# Editing a nanobody against the quinol monooxygenase YgiN

The starting design is a 121-residue nanobody that lies along a helix of its target, the quinol monooxygenase YgiN from Bacteroidota. All structures and binding outcomes here are computed predictions rather than measurements.

Target sequence, possibly a single domain: MIQSKENIVITATYQVGEENLPVVLELLRQVQSLSVLESGCMYYQAHQTMENPGEIFLYEIYENEKALNQHRLSQHFQEIVVQQIVPLLQSRNVSILKPII

Starting nanobody: QVQLVESGGGLVQAGGSLRLSCAASGYVEDFYVMGWFRQAPGKEREGVAAMQLSDEIPLYADSVKGRFTISRDKGKNTVYLQMDSLKPEDTATYYCAAKGPDPDLNSKSHWGQGTQVTVSS

Residues are numbered sequentially along each chain, not by an antibody scheme. The binder's Val33, Phe37 and Ala97 gather around target Leu37, while its Ser109 hydrogen-bonds to that leucine's backbone. In CDR2, Ile57 rests on target Arg29, and Leu59 on target Gln30 and Leu34. In CDR3, Lys99 meets target Val36, and Leu105 reaches a strand at target Tyr43.

Every edit is to the binder, and each design is compared with its parent, the best design so far.

## Gly35→Val, Lys99→Gly, Asp104→Leu and Ser109→Asp

This design comes out behind in the prediction. It has no reliable pose, so only the old contacts offer clues. Glycine removes the side chain that lay against target Val36, and aspartate puts a negative charge near the backbone of target Leu37. Either could be costly.

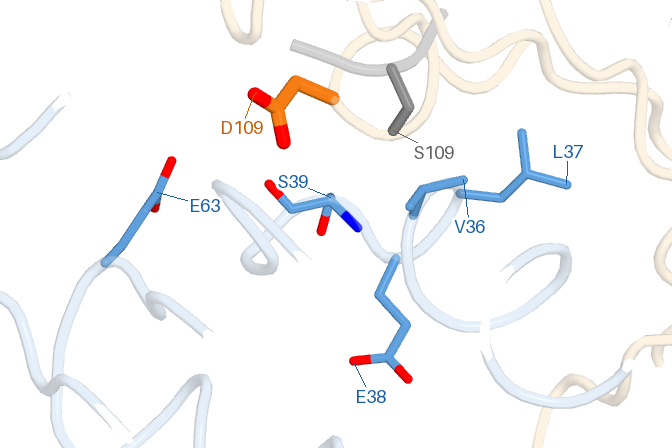
Ser109→Asp is overlaid on the parent's pose near target Leu37 and Glu38, with the old side chain gray, the new one orange and target residues blue. Here and below, any dashes link polar atoms that lie close in one sampled model; the text follows the consensus of the predictions, so the two can differ.

## Gly35→Asn, Ala50→Lys, Pro103→Ala and Leu105→Met

Together these edits are predicted to weaken binding, and the complex is left uncertain. In the parent, Gly35 and Ala50 just graze target Leu37. Larger, polar replacements may fit poorly beside that hydrocarbon side chain, though the CDR3 edits could also contribute.

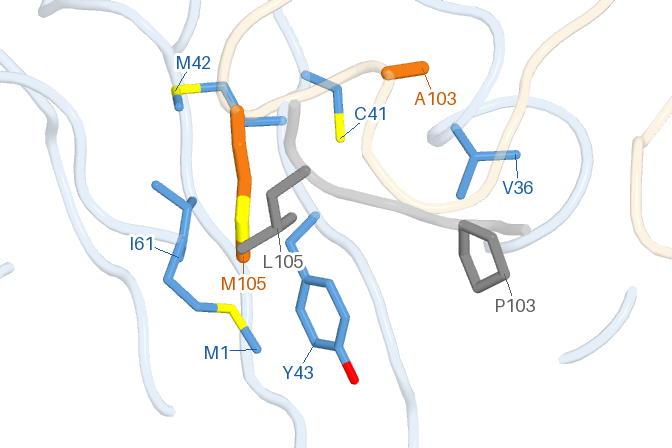
Leu105→Met and Pro103→Ala are overlaid on the parent's pose near target Met42 and Tyr43.

## Ile57→Leu, Lys99→Glu, Leu105→Tyr and Ser109→Ile

The prediction puts this design behind the parent, with no dependable placement. All the edited positions contacted the target. Isoleucine lacks the hydroxyl that bonded Ser109 to the backbone of target Leu37, and glutamate reverses the charge beside target Val36.

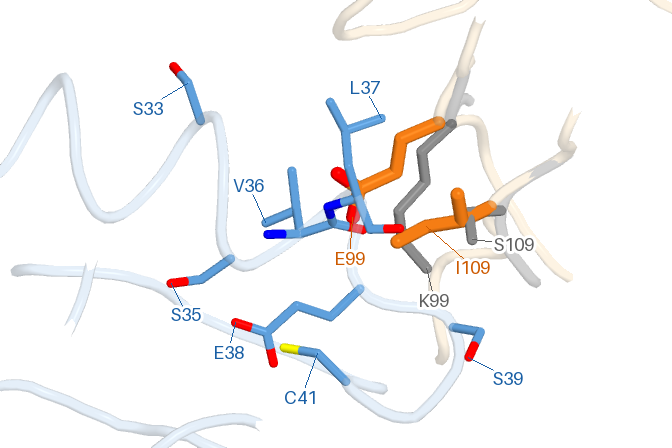
Lys99→Glu and Ser109→Ile are overlaid on the parent's pose near target Val36 and Leu37.

## Gly35→Phe, Ala98→Ser, Leu105→Asp and Asn106→Pro

Predicted binding weakens, and no convincing pose emerges. Phenylalanine needs far more room than glycine did beside target Leu37. Aspartate is an unlikely substitute for leucine against the ring of target Tyr43, and proline may constrain CDR3.

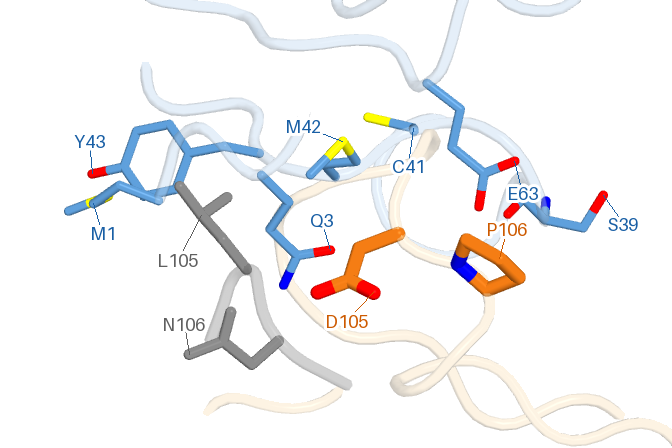
Leu105→Asp and Asn106→Pro are overlaid on the parent's pose near target Met1, Met42 and Tyr43.

## Ile57→Gln, Ala97→Ser, Asn106→Tyr and Ser109→Asp

This combination comes out behind in the prediction, without a trustworthy pose. Ala97 and Ser109 both lay against target Leu37, so making them more polar may disturb that patch. Asn106 only brushed target Met1, and its replacement cannot be judged separately. The starting design remains the parent.

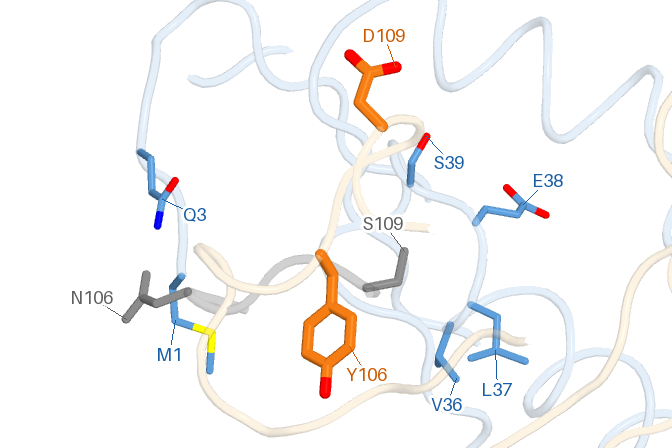
Ser109→Asp and Asn106→Tyr are overlaid on the parent's pose near target Met1 and Leu37.

## Val33→Ile and Ser107→Thr

The pair is predicted to strengthen binding greatly. In CDR1, Val33 reached only target Leu37, whereas the longer isoleucine also covers target Ser33 and Val36, a snug hydrophobic fit along the helix. Position 107 makes no lasting contact before or after. Elsewhere, the binder's Lys99 and Asn106 gain hydrogen bonds to the backbone of target Val36 and Met1, respectively.

Isoleucine offers the more visible explanation, but threonine could help by shaping CDR3. Both edits are carried forward.

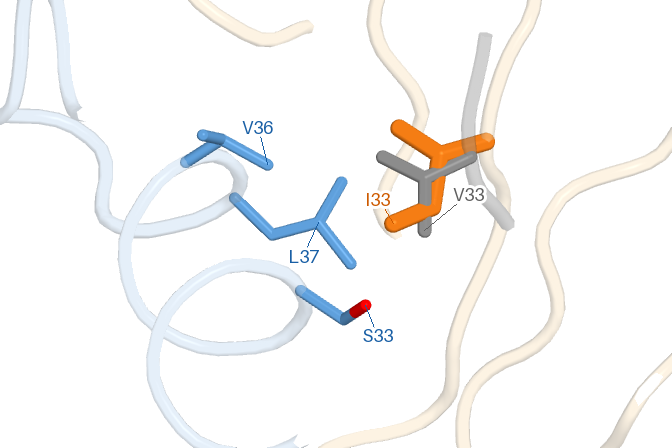
Val33→Ile is shown with target Ser33, Val36 and Leu37.

## Asp104→Phe and Asn106→Leu

This design falls far behind its new parent in the prediction, and its pose is unresolved. Asn106 sat against target Met1 and Met42 and hydrogen-bonded to the backbone of the former, which leucine's side chain cannot do. Asp104 only skimmed target Tyr43, but replacing it with a bulky ring might alter the loop.

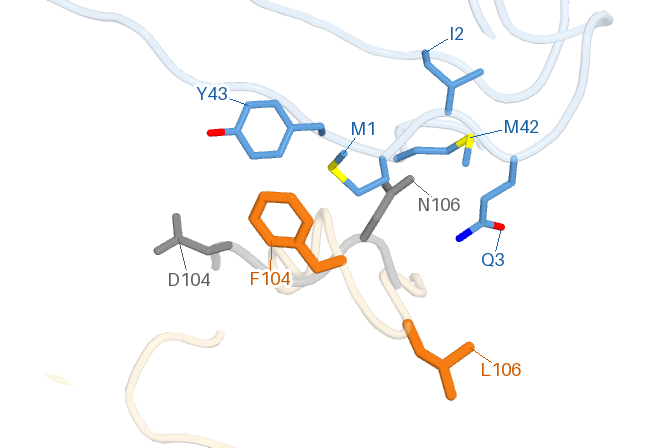
Asn106→Leu and Asp104→Phe are overlaid on the parent's pose near target Met1, Met42 and Tyr43.

## Ile33→Tyr, Gly35→Arg, Ile57→Pro and Pro58→Leu

A large loss of binding is predicted, with no settled pose. Tyrosine and arginine bring considerable bulk to where Ile33 and Gly35 faced target Leu37, so crowding is plausible. Shifting the proline could also reshape CDR2 beside target Arg29.

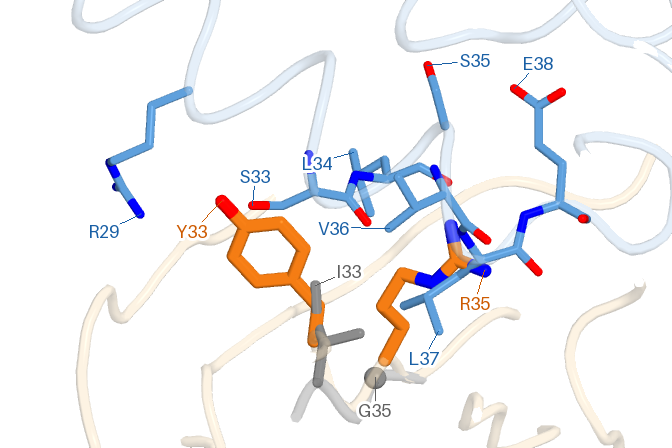
Ile33→Tyr and Gly35→Arg are overlaid on the parent's pose near target Ser33, Val36 and Leu37.

## Tyr32→Asp and Ile57→Thr

These edits are predicted to weaken binding sharply. Threonine actually rests more fully on target Arg29 than isoleucine did, but aspartate gives up the light touch of Tyr32 on target Val36. The binder's Lys99 also loses its hydrogen bonds to the backbone of target Val36 and Cys41. The tyrosine may help position that lysine, although the pair does not isolate its role.

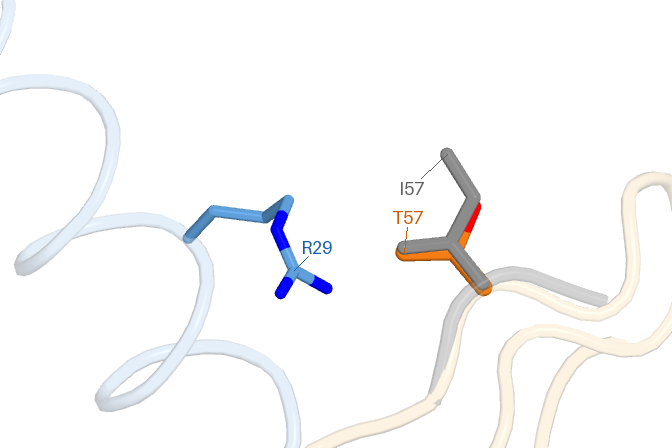
Ile57→Thr is shown with target Arg29.

## Tyr32→His, Ile57→Thr, Lys99→Tyr and Asn106→Phe

In the prediction this design comes out far behind and lacks a credible pose. Lys99 laid its carbon chain on target Val36 while donating hydrogen bonds to the target backbone, a dual role that a rigid ring may struggle to copy. Phenylalanine also removes the amide that bonded to target Met1.

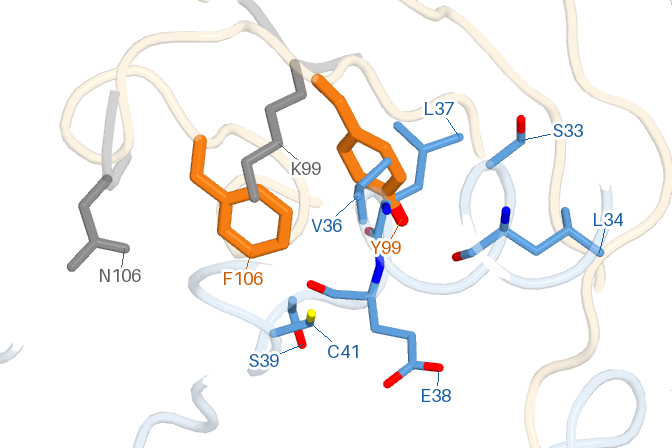
Lys99→Tyr and Asn106→Phe are overlaid on the parent's pose near target Val36, Leu37 and Cys41.

## Ile33→Val, Ile57→Val, Lys99→Tyr and Asp104→Gln

Predicted binding is much weaker, and the binder's placement is unclear. The edits shorten the side chain that spanned target Ser33, Val36 and Leu37 and remove the lysine bonded to the target backbone. These seem likelier causes than the changes at 57 and 104, which had only glancing contacts.

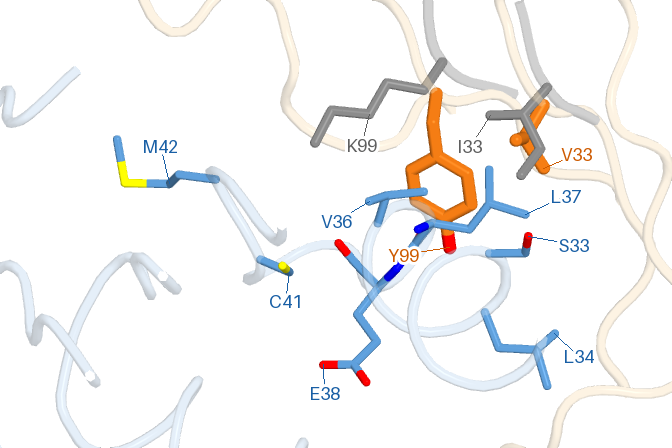
Lys99→Tyr and Ile33→Val are overlaid on the parent's pose near target Val36, Leu37 and Cys41.

## Tyr32→Met, Ile33→Val, Lys99→Tyr and Lys108→Asp

The design lands far behind in the prediction, again without a firm pose. Besides altering the residues around target Val36, it replaces the lysine that formed a salt bridge with target Glu63. Aspartate would be expected to repel that glutamate. The parent is still the design with Ile33 and Thr107.

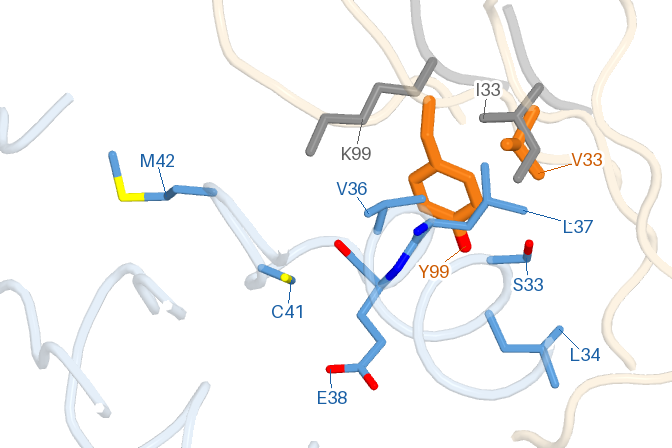
Lys99→Tyr and Ile33→Val are overlaid on the parent's pose near target Ser33, Val36 and Met42.

## Asn106→Tyr

On its own, this edit is predicted to strengthen binding. Asparagine's contacts with target Met1 and Met42 give way to a ring lying against target Ile2, Tyr43 and Ile61, a largely hydrophobic patch suited to a broad side chain. Nearby, the binder's Lys99 gains a hydrogen bond to the backbone of target Met42, and its Thr107 pairs backbone to backbone with the same residue. Binder Lys108 also settles against target Glu63.

The bond to target Met1 is evidently dispensable here. This same edit appeared in an earlier losing combination, a reminder that a group's outcome does not judge each member. Tyr106 is carried forward.

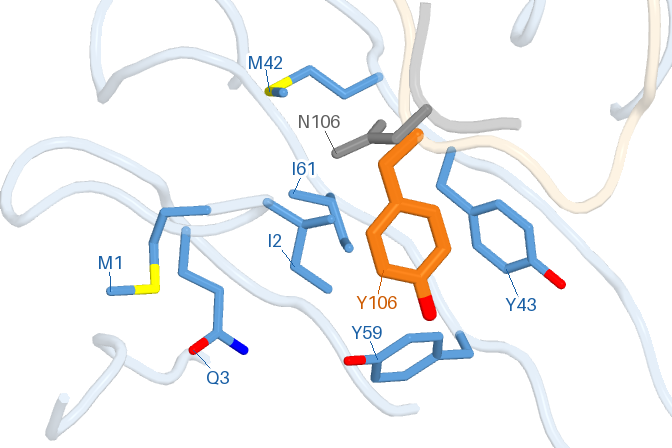
Asn106→Tyr is shown with target Met1, Ile2, Met42, Tyr43 and Ile61.

## Tyr106→Met

Predicted binding is essentially unchanged. Methionine keeps the contacts with target Tyr43 and Ile61 and touches target Met1 instead of Ile2. The binder's Pro58 gains a backbone hydrogen bond to target Arg29, while its Lys108 no longer lies against target Glu63. Hydrophobic reach thus seems to matter more than an aromatic ring, though the earlier leucine and phenylalanine variants, which carried other edits, cannot confirm this. The parent keeps tyrosine.

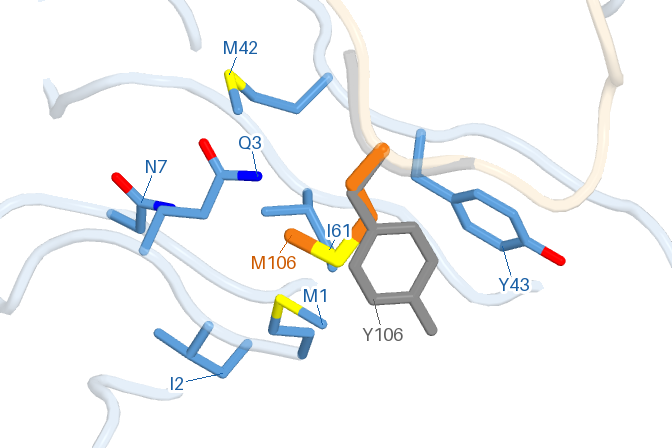
Tyr106→Met is shown with target Met1, Ile2, Tyr43 and Ile61.

## Tyr32→His and Pro103→Tyr

This pair comes out behind in the prediction. The old residues lightly touched target Val36 and Tyr43, respectively, and neither replacement holds a contact. The binder also loses the hydrogen bond from Lys99 to the backbone of target Val36 and the pairing of Thr107 with target Met42. The cost may therefore be indirect, arising from how the loops are held.

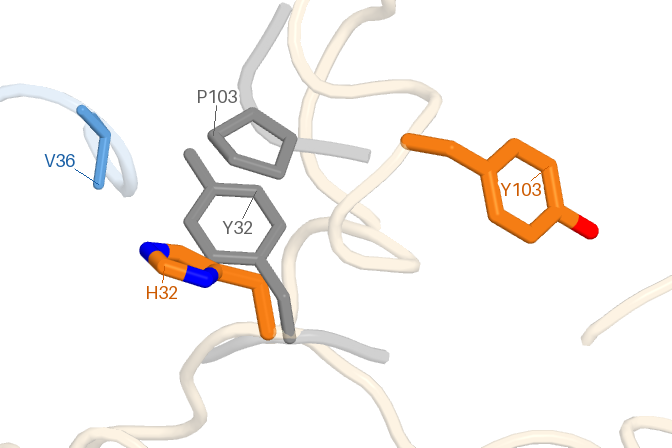
Tyr32→His and Pro103→Tyr are shown with target Val36.

## Tyr32→Asn, Pro58→Val, Leu59→Tyr and Pro103→Gly

The edits are predicted to weaken binding, and the nanobody adopts a different pose. Its Tyr59 hydrogen-bonds to target Gln32 and lies on target Ser33 and Val36, away from leucine's place on target Gln30 and Leu34. Binder Asn32 reaches target Met42 and Tyr43, while Val58 and Gly103 make no stable contact. The new interactions apparently do not repay the loss of the old arrangement, and the parent stands.

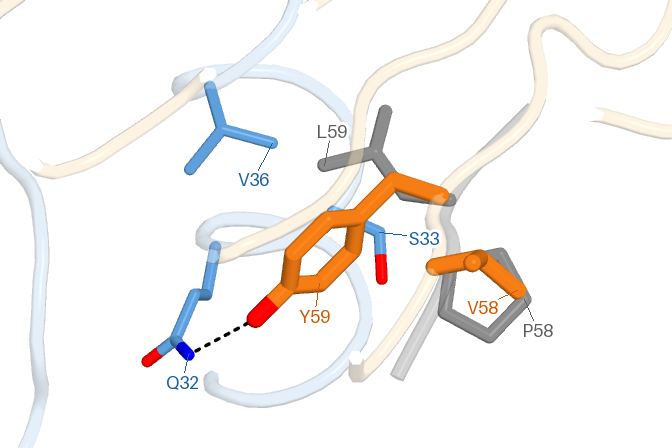
Leu59→Tyr and Pro58→Val are shown near target Gln32, Ser33 and Val36, with the parent overlaid on the new pose.

## Ile57→Arg, Leu59→Val, Pro103→Arg and Ser109→Ala

This design comes out ahead in the prediction. Where Ile57 only grazed target Arg29, arginine lies along it and forms a salt bridge with target Glu26, which may offset the nearness of like charges. Val59 retains the contacts with target Gln30 and Leu34, and Arg103, like proline, only brushes target Tyr43.

Ala109 stays on target Leu37 but gives up serine's hydrogen bonds to the backbone of target Leu37 and Glu38. Binder Lys99 likewise loses its bonds to target Val36 and Cys41. In exchange, binder Ala50 closes on target Ser33 and Leu34, and framework Phe37 reaches target Glu38. The salt bridge and closer packing plausibly outweigh the losses, though no single edit can take the credit. All four are carried forward.

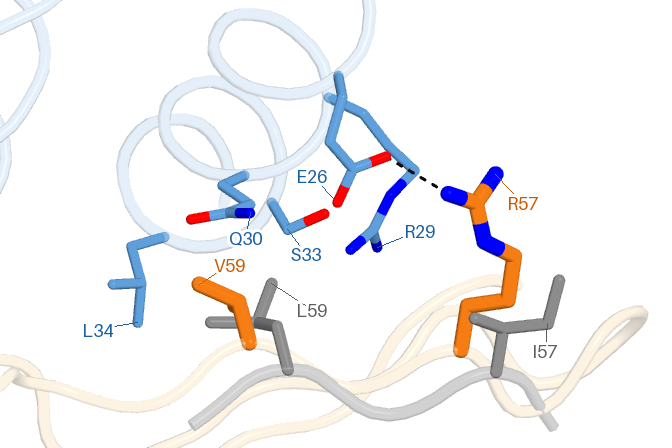
Leu59→Val and Ile57→Arg are shown with target Glu26, Arg29, Gln30 and Leu34.

## Ala50→Ser and Ala98→Gly

The prediction leaves this design about level with the parent. Serine still lies on target Leu34 and now hydrogen-bonds to the backbone of target Ser33, while glycine remains in faint contact with target Leu37. The pairing of binder Thr107 with target Met42 is lost, perhaps cancelling any gain. Neither edit is kept.

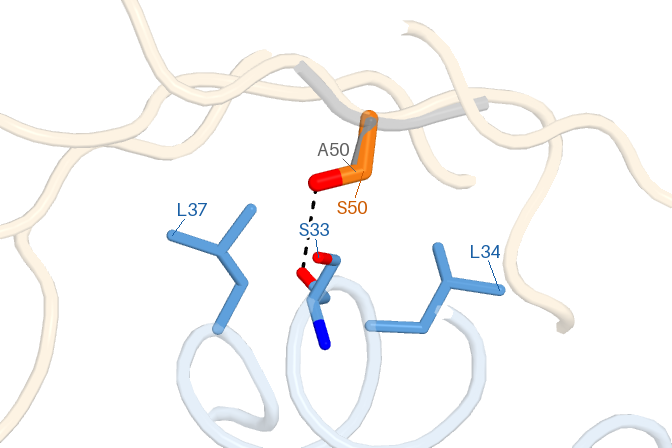
Ala50→Ser is shown with target Ser33, Leu34 and Leu37.

## The final design and what YgiN favors

The best design overall carries Val33→Ile, Ile57→Arg, Leu59→Val, Pro103→Arg, Asn106→Tyr, Ser107→Thr and Ser109→Ala. It comes out far ahead of the start in the prediction, with a confidently modelled interface.

Final sequence: QVQLVESGGGLVQAGGSLRLSCAASGYVEDFYIMGWFRQAPGKEREGVAAMQLSDERPVYADSVKGRFTISRDKGKNTVYLQMDSLKPEDTATYYCAAKGPDRDLYTKAHWGQGTQVTVSS

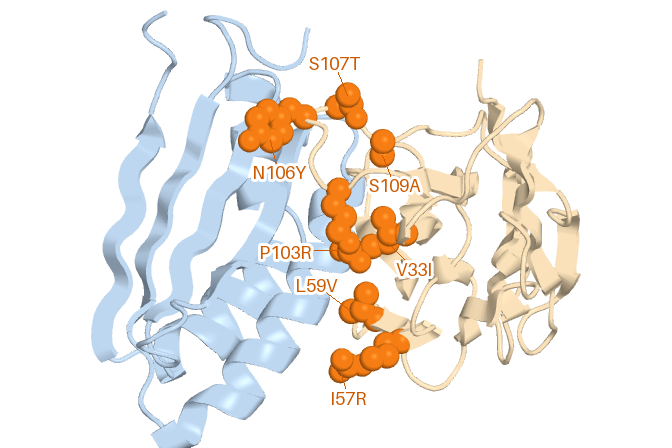
The final complex shows the target in pale blue and the binder in pale orange, with side chains that differ from the start as orange spheres.

The predictions favor a close hydrophobic fit around target Leu34, Val36 and Leu37. The binder supplies it with isoleucine at 33, framework Phe37, an aliphatic residue at 59 and small side chains at 50, 97 and 109. Binder Trp111 adds a hydrogen bond to the backbone of target Leu37. A second patch, at target Tyr43 and Ile61, suits tyrosine or methionine at binder position 106, the only position edited alone.

Around these patches, the predictions favor arginine at binder position 57 facing target Glu26, lysine at 108 facing target Glu63, and Lys99 reaching across target Val36 to the backbone of target Met42.

They argue against enlarging binder Gly35, replacing binder Tyr32 or Lys99, and placing acidic residues at binder positions 105, 108 or 109. Those edits always came with others, so each warning is provisional.